# Substitutions in a nanobody against a Vgr related protein

The target is a Vgr related protein from Synechococcales.

Target sequence: MEMIPYLSPASQEVLTIVSSRVRILENGPACNQYDIFGFFSAPRRELTICSSRILSFGQPERDFNETLLHESVHVAQACRSQFRSLWAFGIKRSAMPLSAAKAADLKKVLAFDSQLAQIDREAFYMENKPELVRFVVRKYCF

Starting nanobody, numbered sequentially rather than by an antibody scheme: EVQLVESGGGLVQAGGSLRLSCVASGIITDETFLAWYRQPPGNERDWVATIFSSDTDYADSVKGRFTVSRDNAKNTLYLQMNSLEPEDTATYYCWDIFDDIWGQGTLVTVSS

Every structure and outcome here is computed, not measured in an experiment.

## 1. Phe33Trp/Ile97Leu

With Phe33Trp/Ile97Leu, the binder ends up with far weaker predicted binding than the starting design. In CDR1, Phe33 rests against target Tyr125 and Leu132, and tryptophan also reaches Ile91 and Met126. In CDR3, Leu97 only grazes target Ile91, where isoleucine sits snugly. Binder Asp57 and Trp102 also lose contacts, and neither substitution can be blamed alone.

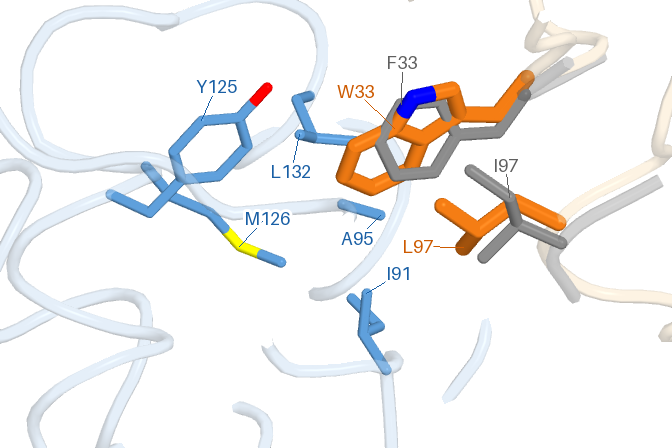
Phe33Trp/Ile97Leu, with old side chains in gray, new ones in orange, and target residues including Ile91, Tyr125 and Leu132 in blue. In every panel, a dashed line is a polar contact in that particular model; the description keeps to bonds found in a majority of the models.

## 2. Phe52Tyr/Asp55Glu

Carrying Phe52Tyr/Asp55Glu in CDR2, the binder is expected to attach far less firmly. Originally, Phe52 lies against target Glu131, Leu132 and Phe135, while Asp55 sits near the like charge of Glu131. The variant cannot be placed reliably, so no new contacts explain the loss.

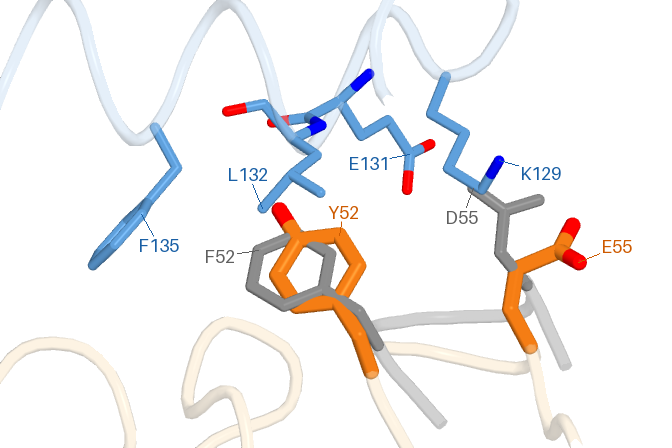
Phe52Tyr/Asp55Glu with target Lys129, Glu131, Leu132 and Phe135.

## 3. Glu31Arg

For Glu31Arg in CDR1, predicted affinity is sharply down. Both side chains lean on target Phe135, so that contact does not explain it. Repulsion from the target's nearby Arg134 and Arg138 is a plausible cause.

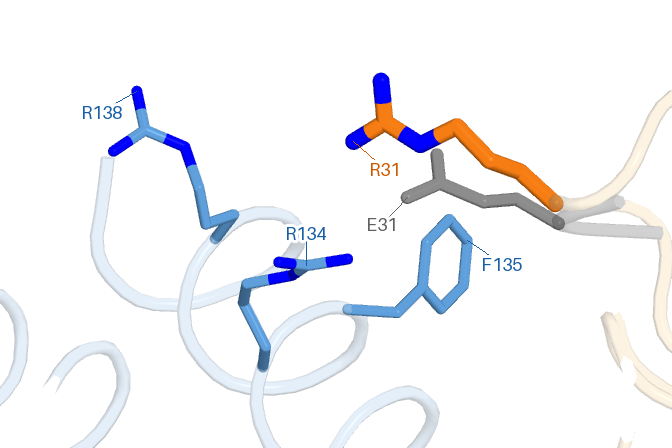
Glu31Arg with target Arg134, Phe135 and Arg138.

## 4. Phe98Ile

Variant Phe98Ile shows a loss in predicted affinity. In CDR3, Phe98 nestles among target Phe89, Ile91, Phe135 and Val136, whereas isoleucine meets only Lys139. This hydrophobic patch seems to need the reach and flat face of a ring.

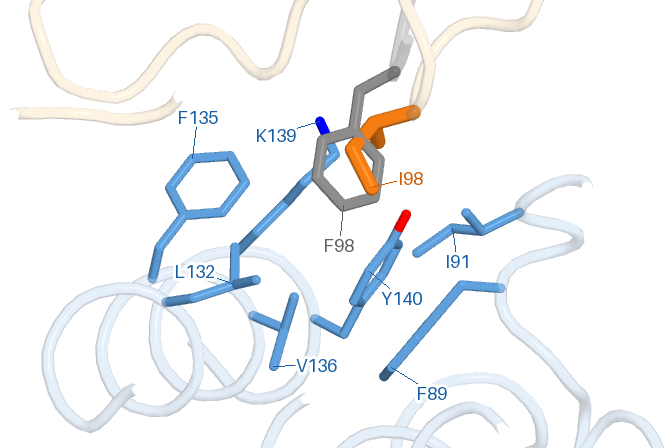
Phe98Ile with target Phe89, Ile91, Phe135, Val136 and Lys139.

## 5. Glu31Ile

As for Glu31Ile, the binder ends up binding worse in the prediction. Isoleucine keeps the contact with target Phe135 but has no charge. With a neutral residue costly and a positive one costlier, the neighboring target arginines probably favor an acid here.

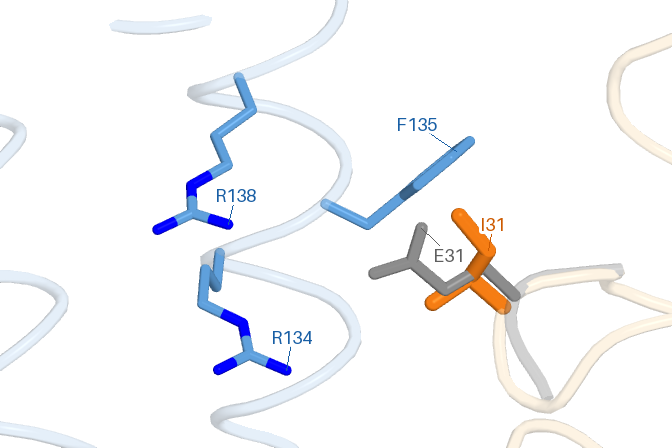
Glu31Ile beside target Arg134, Phe135 and Arg138.

## 6. Phe98Thr

Carrying Phe98Thr, the binder is predicted to hold the target far less firmly. No trustworthy pose emerges, but small, polar threonine presumably cannot cover the hydrophobic patch that phenylalanine occupies. The starting sequence remains the best design so far.

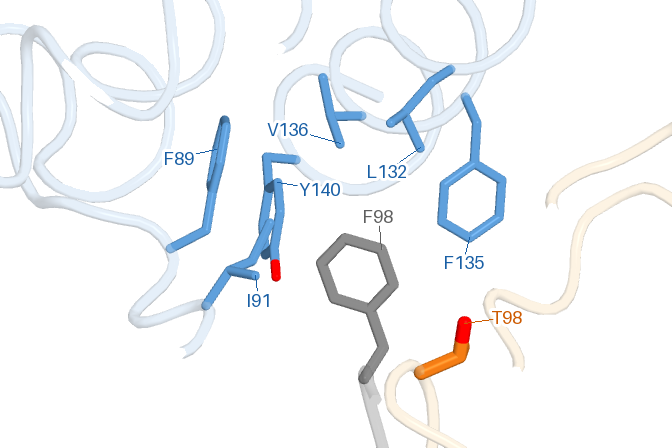
Phe98Thr, laid onto the earlier design's pose, with target Phe89, Ile91, Phe135 and Val136.

## 7. Asp55Tyr/Thr56Ile

For Asp55Tyr/Thr56Ile in CDR2, predicted affinity is up. Tyr55 replaces a negative charge near target Glu131 with a ring that lies against Lys129 and Glu131 and hydrogen-bonds to the latter. Binder position 56 makes no lasting contact before or after, and binder Asp57 loses its salt bridge to target Lys129. The contacts point toward tyrosine, but this variant cannot separate the two substitutions. Both are carried forward.

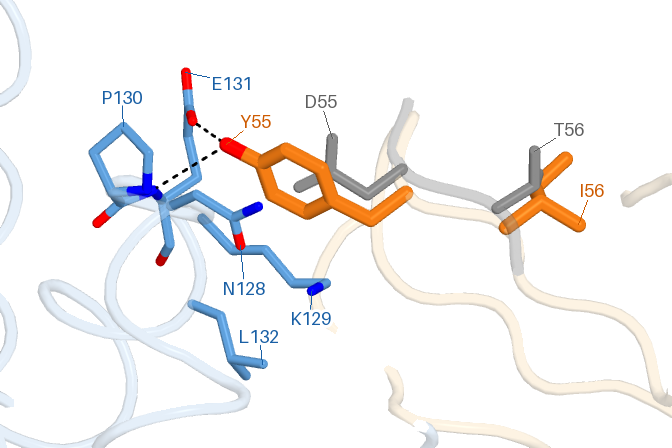
Asp55Tyr/Thr56Ile with target Asn128 through Leu132.

## 8. Tyr55Met

Variant Tyr55Met shows a large loss in computed affinity against the best design so far. Methionine still touches target Lys129 but gives up both packing and hydrogen bonding with Glu131. Binder Asp57 and Phe98 lose contacts too. Simply being uncharged at position 55 appears insufficient.

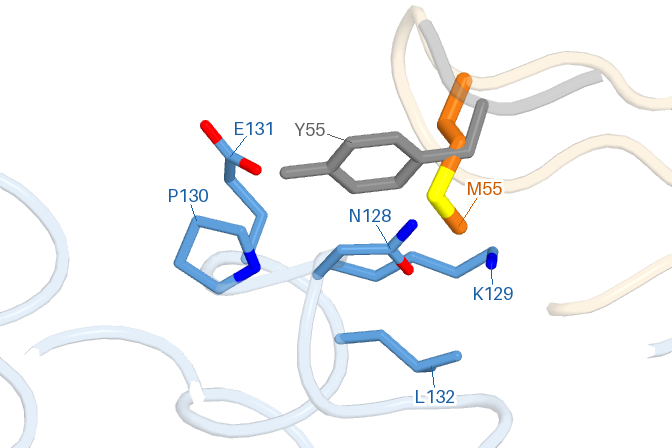
Tyr55Met beside target Lys129 and Glu131.

## 9. Thr50Ser

With Thr50Ser in CDR2, the binder ends up with better predicted binding. Threonine brushes target Ala95 and Tyr125, while serine, a methyl group smaller, brushes only Ala95. Binder Ser53 gains a hydrogen bond to target Glu131 as binder Tyr55 loses one, though the tyrosine bonds to that residue's backbone. The benefit may be indirect, through a resettled loop. Ser50 is kept.

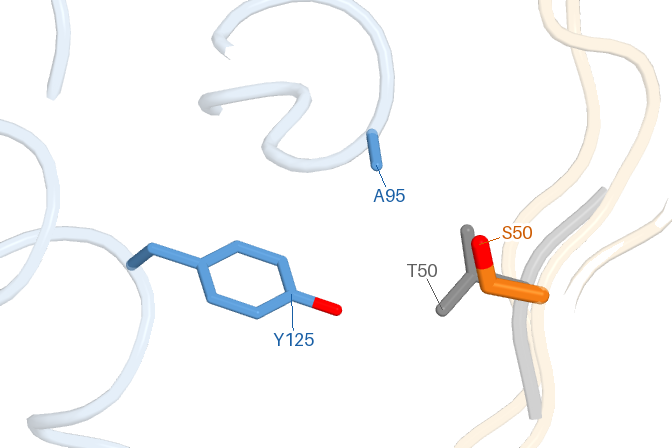
Thr50Ser with target Ala95 and Tyr125.

## 10. Asp99Trp

Carrying Asp99Trp in CDR3, the binder is expected to attach much less firmly. Aspartate lightly touches target Lys139, whereas tryptophan finds no stable partner. A hydrogen bond to target Glu131 also passes from binder Ser53 back to Tyr55. Losing an acid near lysine may matter, but these modest changes hardly explain so large a drop.

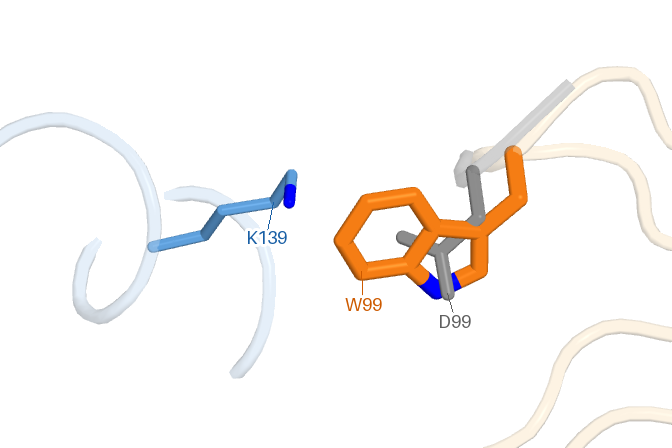
Asp99Trp with target Lys139.

## 11. Tyr55Gln

For Tyr55Gln, modelled affinity is down. Glutamine stays against target Lys129 but lacks tyrosine's packing and backbone hydrogen bond with Glu131, and binder Phe98 loses touch with target Lys139. A flexible polar chain apparently cannot stand in for the ring.

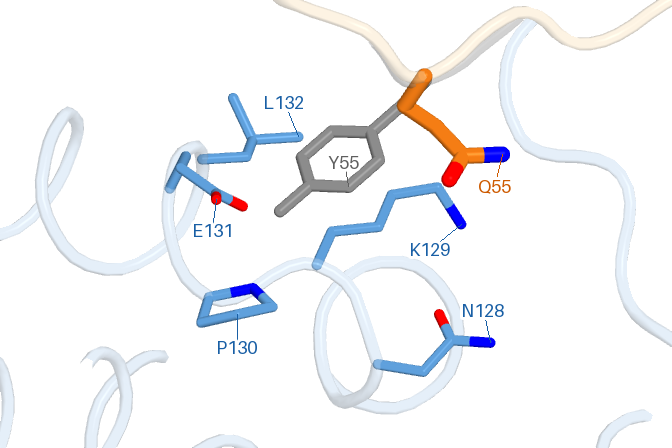
Tyr55Gln with target Asn128 through Leu132.

## 12. Tyr55Lys

Variant Tyr55Lys brings a large loss in predicted affinity. Lysine could in principle pair with target Glu131, yet it lies against target Lys129, where like charges may repel. Binder Ser53 loses its hydrogen bond, and Asp57 and Phe98 each lose a contact. When placing a charge, consider every charged neighbor.

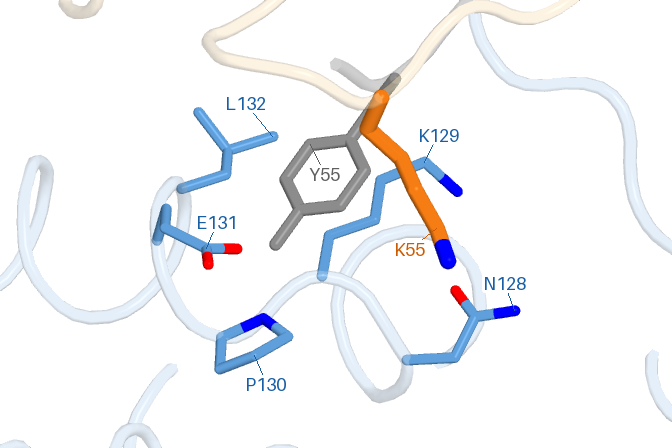
Tyr55Lys beside target Lys129 and Glu131.

## 13. Tyr55Trp

As for Tyr55Trp, the binder ends up with weaker computed binding. Tryptophan rests on target Lys129 and Pro130 and hydrogen-bonds to Glu131, but does not pack against that glutamate, and binder Ser53 loses its bond to it. The larger ring seems to fit this site less well.

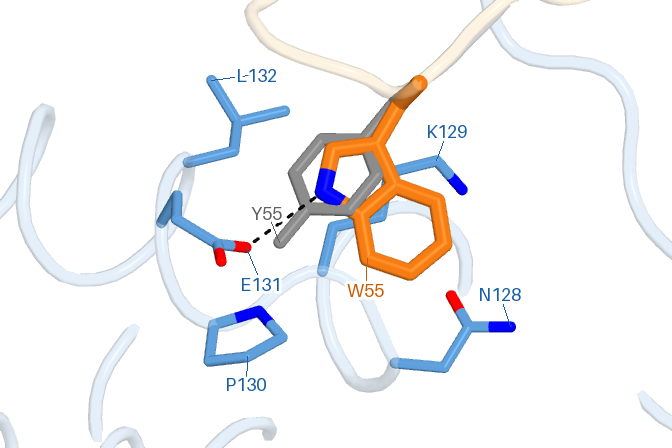
Tyr55Trp with target Lys129, Pro130 and Glu131.

## 14. Asp57Glu

Carrying Asp57Glu in CDR2, the binder is predicted to attach more firmly. Aspartate touches target Pro97 and hydrogen-bonds to Tyr125. Glutamate leaves Pro97, keeps the hydrogen bond, adds packing against Tyr125 and restores the salt bridge to target Lys129. Its extra methylene probably lets the acid reach both partners. This becomes the best design so far.

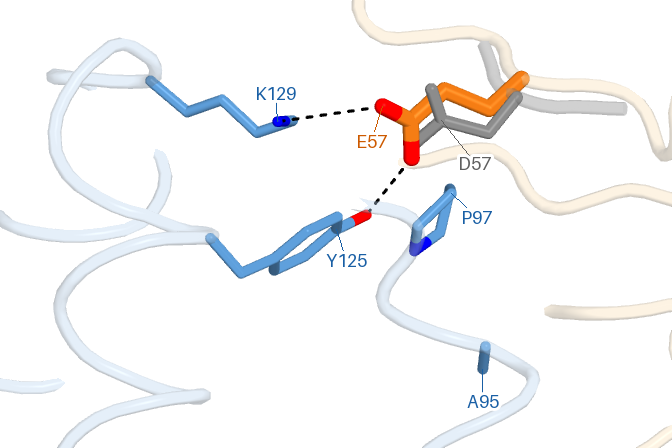
Asp57Glu with target Pro97, Tyr125 and Lys129.

## 15. Phe52Pro/Asp99Glu

For Phe52Pro/Asp99Glu, predicted affinity falls steeply. Proline touches only target Lys129, abandoning phenylalanine's contacts with Glu131, Leu132 and Phe135, and binder Ser53 and Tyr55 lose their hydrogen bonds. Binder Glu99 and Glu31 gain salt bridges to target Lys139 and Arg138, respectively. These seem unable to offset the disturbed CDR2, although neither substitution is tested alone.

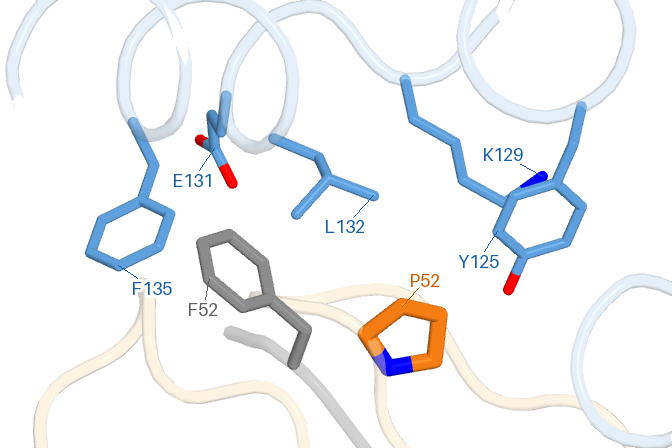
Phe52Pro with target Lys129, Glu131, Leu132 and Phe135.

## 16. Phe33Leu

Variant Phe33Leu shows a loss in modelled affinity. Phenylalanine reaches target Tyr125 and Leu132, but leucine holds no consistent contact, probably because it is too short. Binder Ser53 also cedes its hydrogen bond with target Glu131 to binder Tyr55.

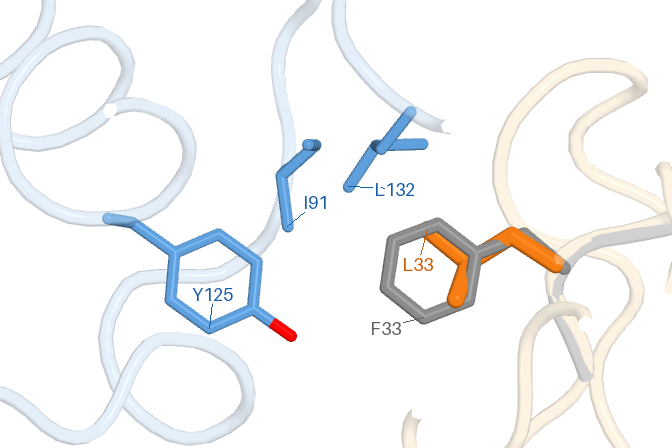
Phe33Leu with target Ile91, Tyr125 and Leu132.

## 17. Tyr55Asp

With Tyr55Asp, the binder ends up with poorer predicted binding. Aspartate only skims target Lys129 and loses the contacts with Glu131, though binder Tyr37 gains a hydrogen bond to the backbone of target Ala95. Because binder Ile56 stays in place, this reversion shows that tyrosine contributes in its own right.

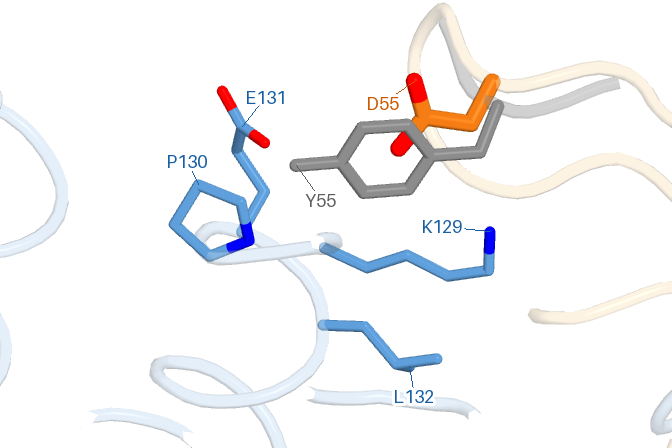
Tyr55Asp beside target Lys129 and Glu131.

## 18. Phe33Ile

Carrying Phe33Ile, the binder is expected to attach far less firmly. Isoleucine meets target Phe135 instead of Tyr125 and Leu132, and the hydrogen bonds shift as they do with leucine. Branching close to the backbone may make it an even poorer replacement for the ring.

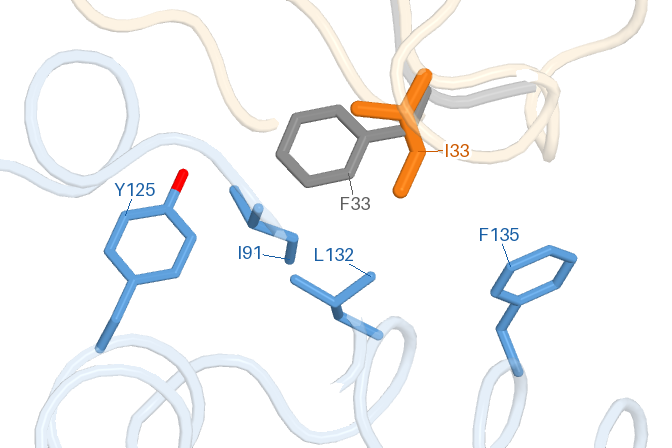
Phe33Ile with target Tyr125, Leu132 and Phe135.

## The final design and what this target wants

The best design overall carries Thr50Ser/Asp55Tyr/Thr56Ile/Asp57Glu. It is predicted to bind far better than the start, with a confidently modelled interface.

Final sequence: EVQLVESGGGLVQAGGSLRLSCVASGIITDETFLAWYRQPPGNERDWVASIFSSYIEYADSVKGRFTVSRDNAKNTLYLQMNSLEPEDTATYYCWDIFDDIWGQGTLVTVSS

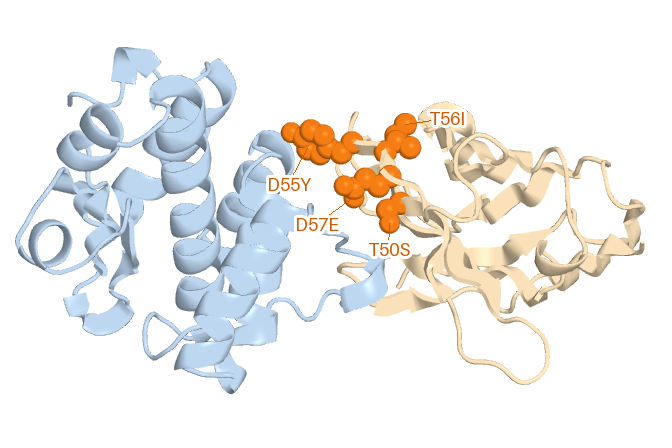
The final complex, with the target in pale blue, the binder in pale orange and the side chains that differ from the start as orange spheres.

The predictions favor phenylalanine at binder positions 33, 52 and 98, covering a largely hydrophobic target surface that includes Phe89, Ile91, Tyr125, Leu132, Phe135 and Val136. Binder Tyr37, Trp47, Trp95, Ile97 and Trp102 contact the target stretch from Ile91 to Pro97, although none is varied alone.

Around this core, the predictions favor polar side chains of particular length and shape. Binder Tyr55 is the only residue tried there that is seen to pack against both target Lys129 and Glu131. Binder Glu57 links target Tyr125 and Lys129, and binder Glu31 pairs with target Arg134 in the final model. Serine is preferred to threonine at binder position 50, perhaps because it helps Ser53 bond to target Glu131.

The predictions argue against trading the aromatic rings for smaller side chains, placing positive charge at binder positions 31 or 55, and putting a bulky tryptophan at 99. They also suggest judging each new contact by what is lost elsewhere, since added salt bridges can accompany a much weaker modelled complex.